# Tuning a minibinder against the gamma subunit of glutaconyl-CoA decarboxylase

The target was the gamma subunit of glutaconyl-CoA decarboxylase from Cytophagales. Its binding site consisted mostly of beta strands, with aliphatic and aromatic side chains interspersed with polar ones.

Target sequence: MYQAIVNNGNVFQISQTKEGLSLNDTPLAWDLAPLPGGGFHILVEGRSYQAELVEYLPEEKVYSLKVNGKILQVKVKDRYDLLLDQLGMSDLASNKINQVKAPMPGLILDIKVSPGDTVKKGDPLLILEAMKMENVLKSPGDGQVQSILVKKGESVEKNQILIQF

Starting 90-residue minibinder: SYAALLRSLIRESGYREGPFPPTPEGRAVMPAYLAAVLQAAPDGDDEEEDRQRIRRVLLRLLPYLRNSPDARLRRLYRRFARRFRRLERQ

The predicted pose of the binder on its target:
Amino acid sequence: MYQAIVNNGNVFQISQTKEGLSLNDTPLAWDLAPLPGGGFHILVEGRSYQAELVEYLPEEKVYSLKVNGKILQVKVKDRYDLLLDQLGMSDLASNKINQVKAPMPGLILDIKVSPGDTVKKGDPLLILEAMKMENVLKSPGDGQVQSILVKKGESVEKNQILIQF
Amino acid sequence: SYAALLRSLIRESGYREGPFPPTPEGRAVMPAYLAAVLQAAPDGDDEEEDRQRIRRVLLRLLPYLRNSPDARLRRLYRRFARRFRRLERQ
Repeated sequence: MYQAIVNNGNVFQISQTKEGLSLNDTPLAWDLAPLPGGGFHILVEGRSYQAELVEYLPEEKVYSLKVNGKILQVKVKDRYDLLLDQLGMSDLASNKINQVKAPMPGLILDIKVSPGDTVKKGDPLLILEAMKMENVLKSPGDGQVQSILVKKGESVEKNQILIQF
Repeated sequence: SYAALLRSLIRESGYREGPFPPTPEGRAVMPAYLAAVLQAAPDGDDEEEDRQRIRRVLLRLLPYLRNSPDARLRRLYRRFARRFRRLERQ
């Protein structure tokens, strides 16, 4: 059982069966031909699509796909994710951020918060230079900064803890 | 129709989803593809554009069967190529 959410809007309930994928418990006939160079040609109800996976963001469980030239982002929740939603644990987890980690190796260019600050989801926390680009790291949820474990000018590694809440 | 021929080609050649890892991420790839395709579905009906797109895919895939080291696929090629030529004459 999967819930697939496209562009943070439309939601599809998808199940895996012996006969293939089902949409909302209704079997869906689709056929995929892998293409040289990657991706698939896909047939659904006589309609033709060319689709390829562009990027996977593992921490967000988001797949970026290109379908007939259009980029779509799909978040996929598996049965574990859905169980956590039913128990309210995903909502509780989003209210209790513990840590912010470096998403990639880089250099700390600026720190936008201080211990004691209260932040909301989306608030800028710090600027990380990686691949010769400035990346603004934003808060993944609501919380109060307890400590900042890095300094401006410090080199950090992927998954290094930067901020404790 | 070209669609029926392509469907038969896919199912009889043993074409499967790509070799995705047996991890939760890999297993979610096909659901992600399906959701993206369903979201991208056009509002209108353009049967001729679909037909020509499918025809072009068949033209790309048939040489793969013809040149396969697998004799089973080469035998399938002969049957599918005959059906394809018949459709081209319509």

All structures and outcomes here were computed from models of the interface, not measured. Each mutant was built on and compared with the current lead, the best design up to that point.

## 1. E25S

Binder Glu25, in helix 2, touched target Tyr56 and made a backbone hydrogen bond to Tyr63. With serine, the ranking was essentially unchanged, and the starting design remained the lead. Serine kept both interactions, suggesting that neither needed a long, acidic side chain.

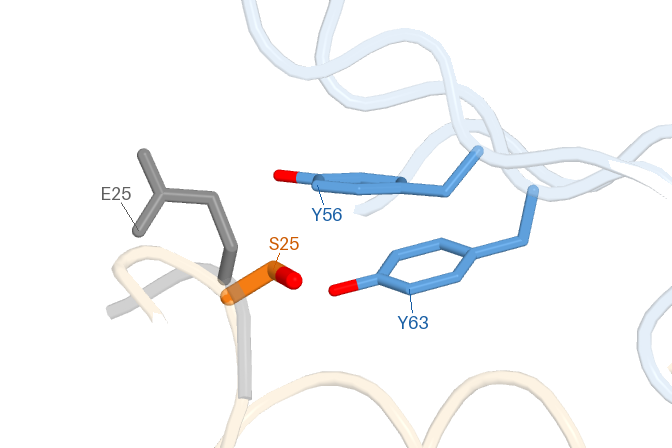
E25S beside target Tyr56 and Tyr63, with the old side chain in gray, the new one in orange and target residues in blue. These views use one predicted model apiece and draw its polar contacts as dashes; only those that persist from model to model count as bonds in the text.

## 2. Q39F

In binder helix 2, Gln39 lay against target Val6, Asn10 and Phe12 and hydrogen-bonded to Asn10. Phenylalanine was predicted to destabilize the complex and was dropped. The mutant could not be placed reliably on the target, so a poor fit for the bulky ring is only a guess.

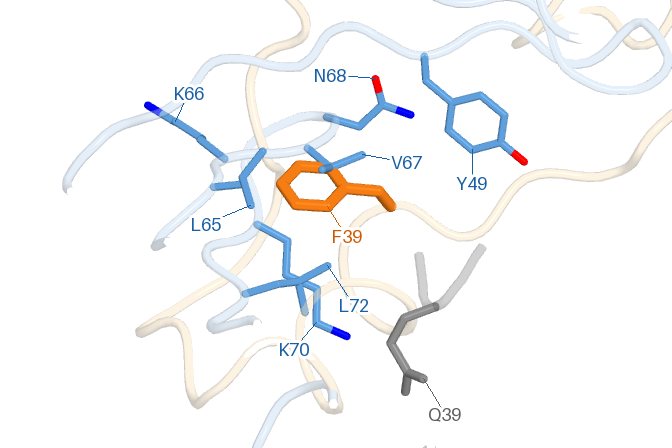
Q39F overlaid on the earlier design's pose, near target Tyr49, Val67 and Leu72.

## 3. P31A

Binder Pro31 sat within helix 2, against target Tyr2 and Ile14. The alanine mutant ranked higher and became the current lead. Ala31 kept both partners, while binder Phe20 gained contacts with target Trp30 and Leu32, among other shifts. Proline lacks the amide hydrogen used in helical hydrogen bonds, so alanine may have let the helix settle more comfortably.

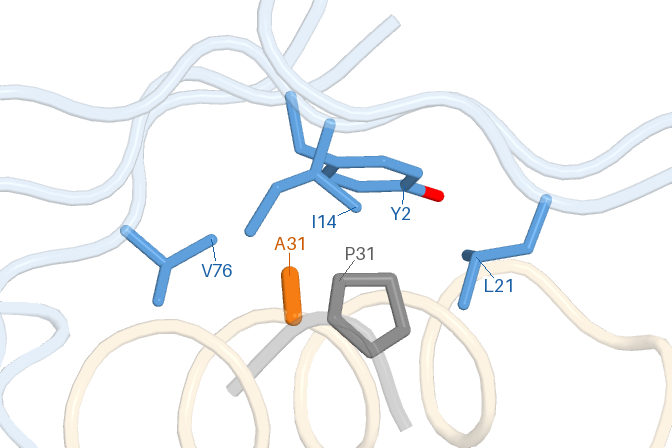
P31A with target Tyr2, Ile14, Leu21 and Val76.

## 4. V57T

On helix 3, binder Val57 rested against target His41. Threonine was predicted to improve binding greatly and was carried forward. It preserved the contact and added a hydrogen bond to His41, while nearby binder Arg53 reached target His41, Tyr49 and Asn68. Threonine has nearly valine's shape with a hydroxyl replacing one methyl, which probably gave the histidine a polar partner without disturbing the fit.

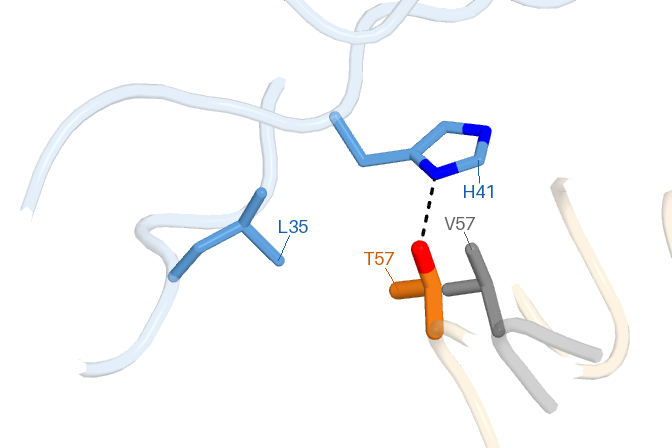
V57T beside target Leu35 and His41.

## 5. E17W/A32V/L61F

Binder loop residue Glu17 had no lasting partner, Ala32 in helix 2 touched target Tyr63 and Val74, and binder Leu61 in helix 3 only grazed target Ala33, Pro34 and Pro36. The triple mutant ranked far lower and was discarded.

All three new side chains made more contact: Trp17 with target Leu32, Pro34 and Phe40, Val32 additionally with Leu65 and Val76, and Phe61 with Ala33 and Pro34. However, binder Tyr15, Pro19 and Val29 lost contacts. The added bulk may have displaced these neighbors, though no single mutation can be blamed.

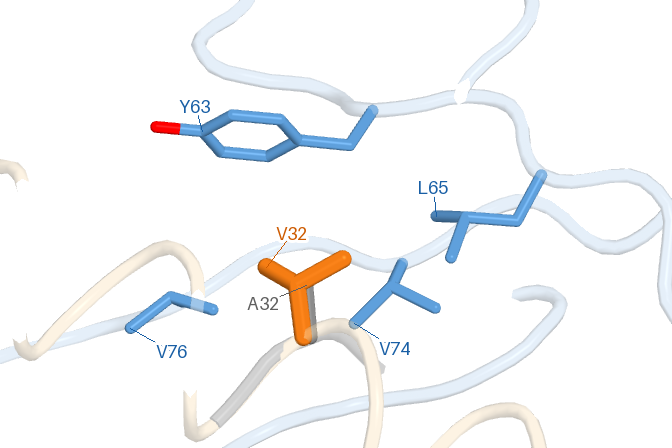
A32V among target Tyr63, Leu65, Val74 and Val76.

## 6. Y15L/Y33F/I54L

Binder Tyr15, in a loop, touched target Pro34, and binder Ile54, in helix 3, met target His41, Leu43 and Ser48. From helix 2, Tyr33 sat in a target pocket including Trp30, Phe40 and Leu65, where it hydrogen-bonded to the Leu53 backbone.

Together, the mutations were expected to hurt, and none was kept. Leu15 still touched Pro34, but Phe33 lost the hydrogen bond and Leu54 lost contact with Leu43. Either loss could have contributed.

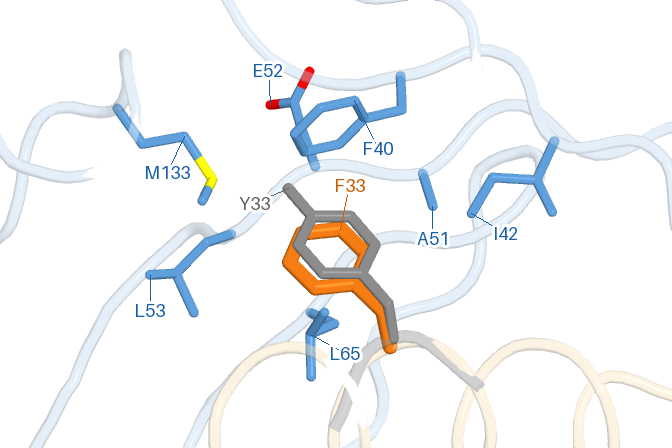
Y33F with target residues including Phe40, Leu53 and Leu65.

## 7. Y33W

This mutant changed only binder Tyr33, with its pocket contacts and its hydrogen bond to target Leu53. Tryptophan was predicted to impair binding, so tyrosine stayed. The larger ring kept the pocket contacts and added target Ile42, but lacked the hydrogen bond. Phenylalanine had lacked it too, suggesting that the pocket favored a ring with a well-placed hydroxyl.

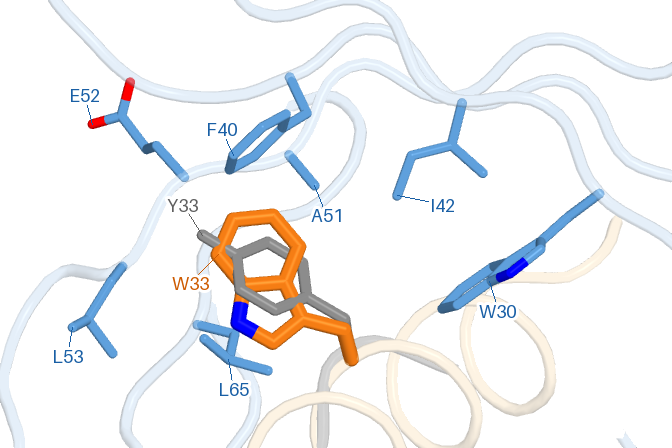
Y33W among target residues including Trp30, Phe40, Ile42 and Leu53.

## 8. F20I

From a binder loop, Phe20 leaned on target Trp30, Leu32 and Phe40. Isoleucine ranked about level and was not adopted. It retained only Phe40, but new contacts from binder Pro19, Tyr33 and Ala41 may have compensated.

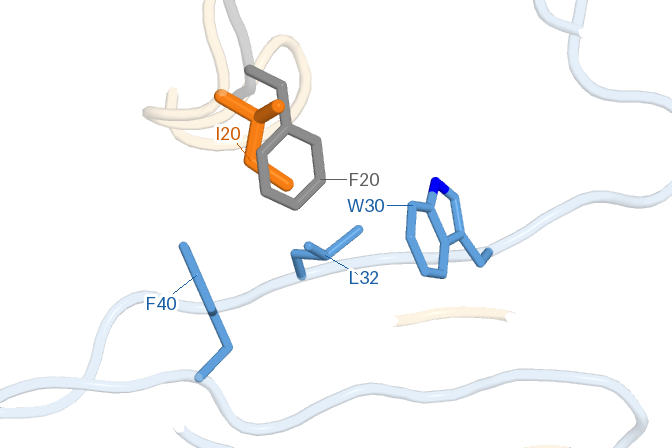
F20I beside target Trp30, Leu32 and Phe40.

## 9. E17R

Binder Glu17 lay in a loop without consistently touching the target. Reversing its charge was expected to neither help nor hurt, and the lead stood. Arginine found no regular partner either, which probably explains the indifference.

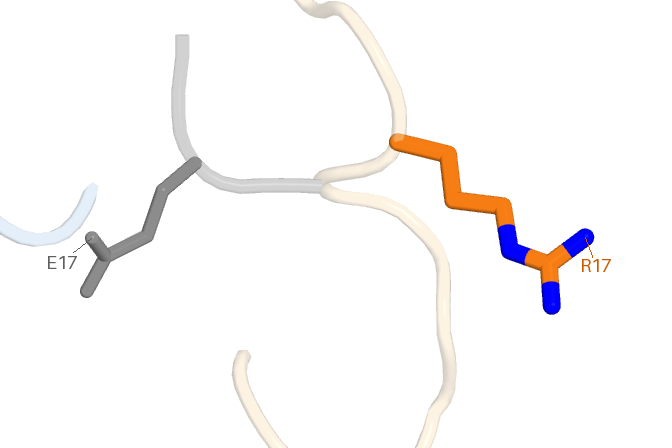
E17R, with the old binder overlaid on the new pose and no target residue close enough to draw.

## 10. A36V

Binder Ala36, in helix 2, faced target Leu65 and Leu72. Valine was predicted to destabilize the complex severely and was rejected. It reached target Val67 as well, but binder Phe20, Pro42 and Arg53 each lost a contact. The helix probably lay too close to the target here to accept a branched side chain without shifting, and valine is also less suited to helices than alanine.

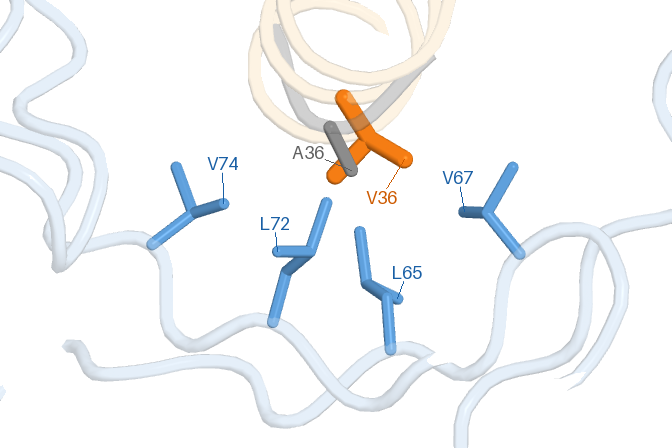
A36V facing target Leu65, Val67, Leu72 and Val74.

## 11. R11H

In helix 1, binder Arg11 formed a salt bridge with target Asp31. Histidine left predicted binding much the same, so arginine remained. His11 hydrogen-bonded to the same aspartate, apparently an adequate substitute.

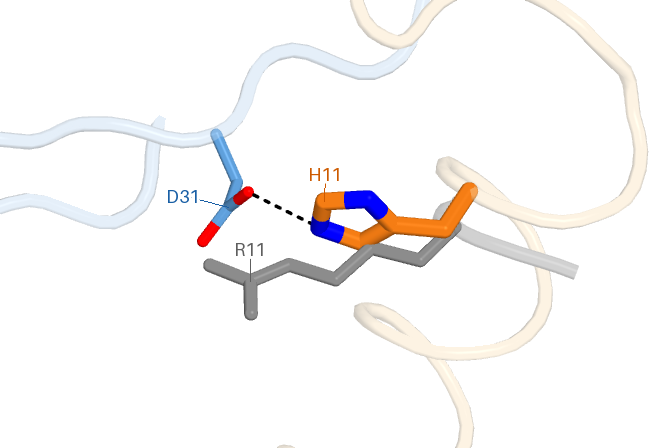
R11H beside target Asp31.

## 12. A40Y

Binder Ala40, late in helix 2, touched target Val67. The tyrosine mutant ranked alongside the current lead without replacing it. Its ring also reached target Tyr49, Asn68 and Lys70, while binder Pro42 and Asp50 lost packing against target Arg47. Gains and losses may have canceled out.

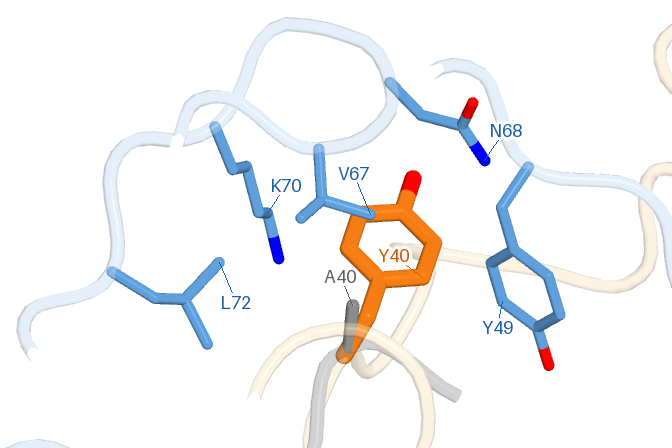
A40Y with target Tyr49, Val67, Asn68, Lys70 and Leu72.

## 13. A3Y/R16G/Q39A

Binder Ala3, in helix 1, only brushed target Leu43, and binder loop residue Arg16 had no persistent partner. Gln39 in helix 2 touched target Val6 and Phe12 and hydrogen-bonded to Asn10. The combination was predicted to stabilize the complex and became the current lead.

Tyr3 lay against target Leu43, Gly46 and Arg47 and hydrogen-bonded to the Gly46 backbone. Ala39 stayed against target Val6 and Asn10 and made a backbone hydrogen bond to Asn8, while Gly16 merely skimmed the target. Tyrosine's longer reach is a plausible explanation, but none of these mutations was tested alone.

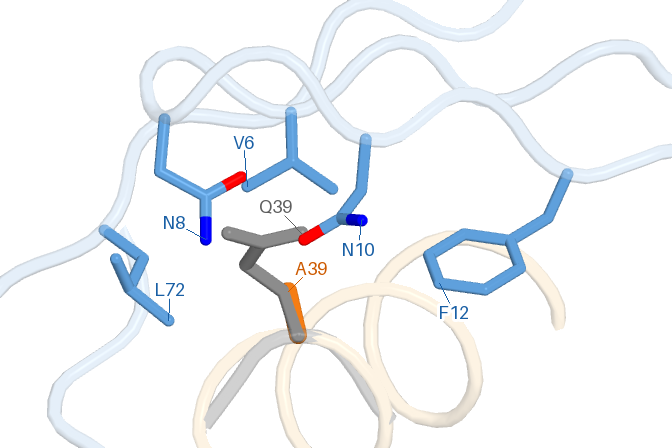
Q39A near target Val6, Asn8, Asn10 and Phe12.

## 14. V37I

Binder Val37, in helix 2, contacted target Tyr49 and Val67. Isoleucine was predicted to be roughly neutral and was not kept. It extended to target Trp30 and Ile42 as well, and the contacts do not explain why this brought no gain.

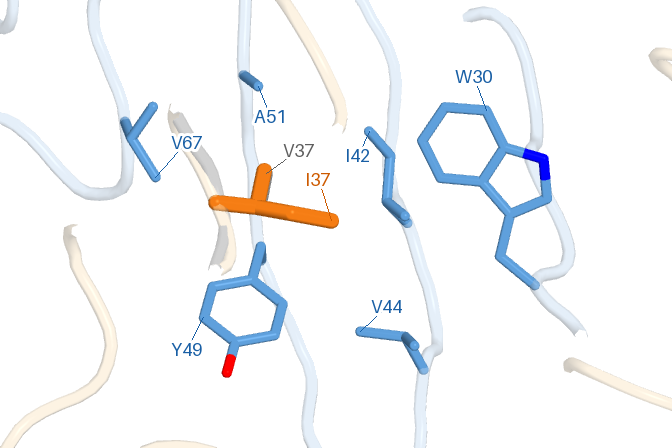
V37I among target residues including Trp30, Ile42, Tyr49 and Val67.

## 15. V29R

Binder Val29, in helix 2, rested on target Tyr63. Arginine made little difference to the ranking, leaving the lead in place. It also touched Tyr63, perhaps because its aliphatic stem could stand in for valine.

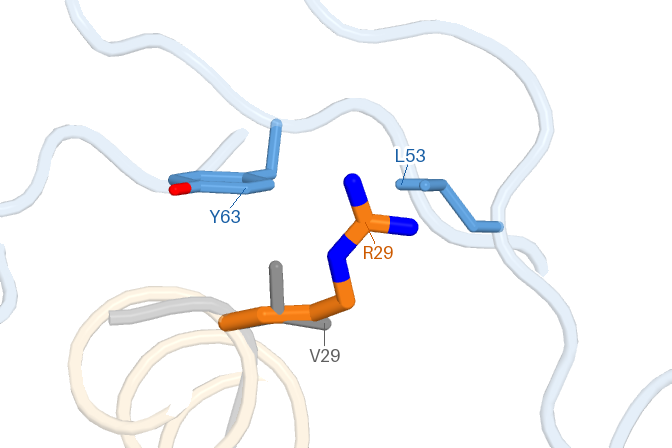
V29R beside target Leu53 and Tyr63.

## What this target wants from a binder

The best design was mutant 13, carrying A3Y/R16G/P31A/Q39A/V57T. It ranked far higher than the start, and its interface was predicted with confidence.

Final sequence: SYYALLRSLIRESGYGEGPFPPTPEGRAVMAAYLAAVLAAAPDGDDEEEDRQRIRRTLLRLLPYLRNSPDARLRRLYRRFARRFRRLERQ

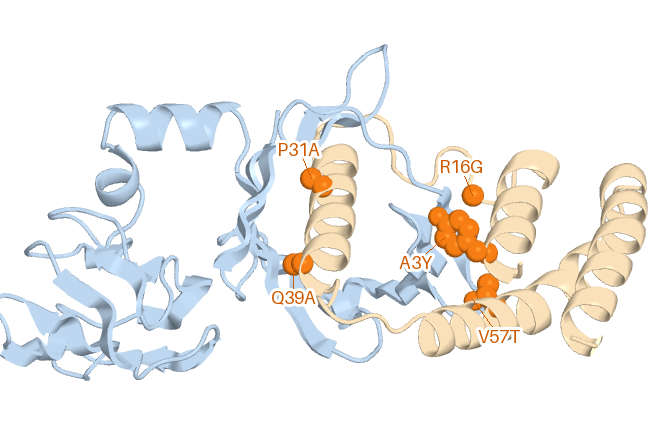
The final complex, with the target in pale blue, the binder in pale orange and side chains that differ from the start as orange spheres.

The predictions favored a largely hydrophobic helix 2 lying close against the target's strands. On the binder, that meant alanine at 31 and 36, and tyrosine at 33 to hydrogen-bond to the target's Leu53 backbone. Binder Leu34 and Leu38 added nonpolar contacts but were never varied. On helix 3, threonine at 57 was strongly favored over valine opposite target His41. Binder Tyr3, Gly16 and Ala39 were favored as a set.

Binder positions 11, 17, 20, 25, 29, 37 and 40 tolerated the single mutations tried. The predictions argued against valine at 36, tryptophan at 33, phenylalanine at 39 and proline at 31, as well as E17W/A32V/L61F and Y15L/Y33F/I54L. Overall, they favored a close fit and well-placed hydrogen bonds over simply adding bulk.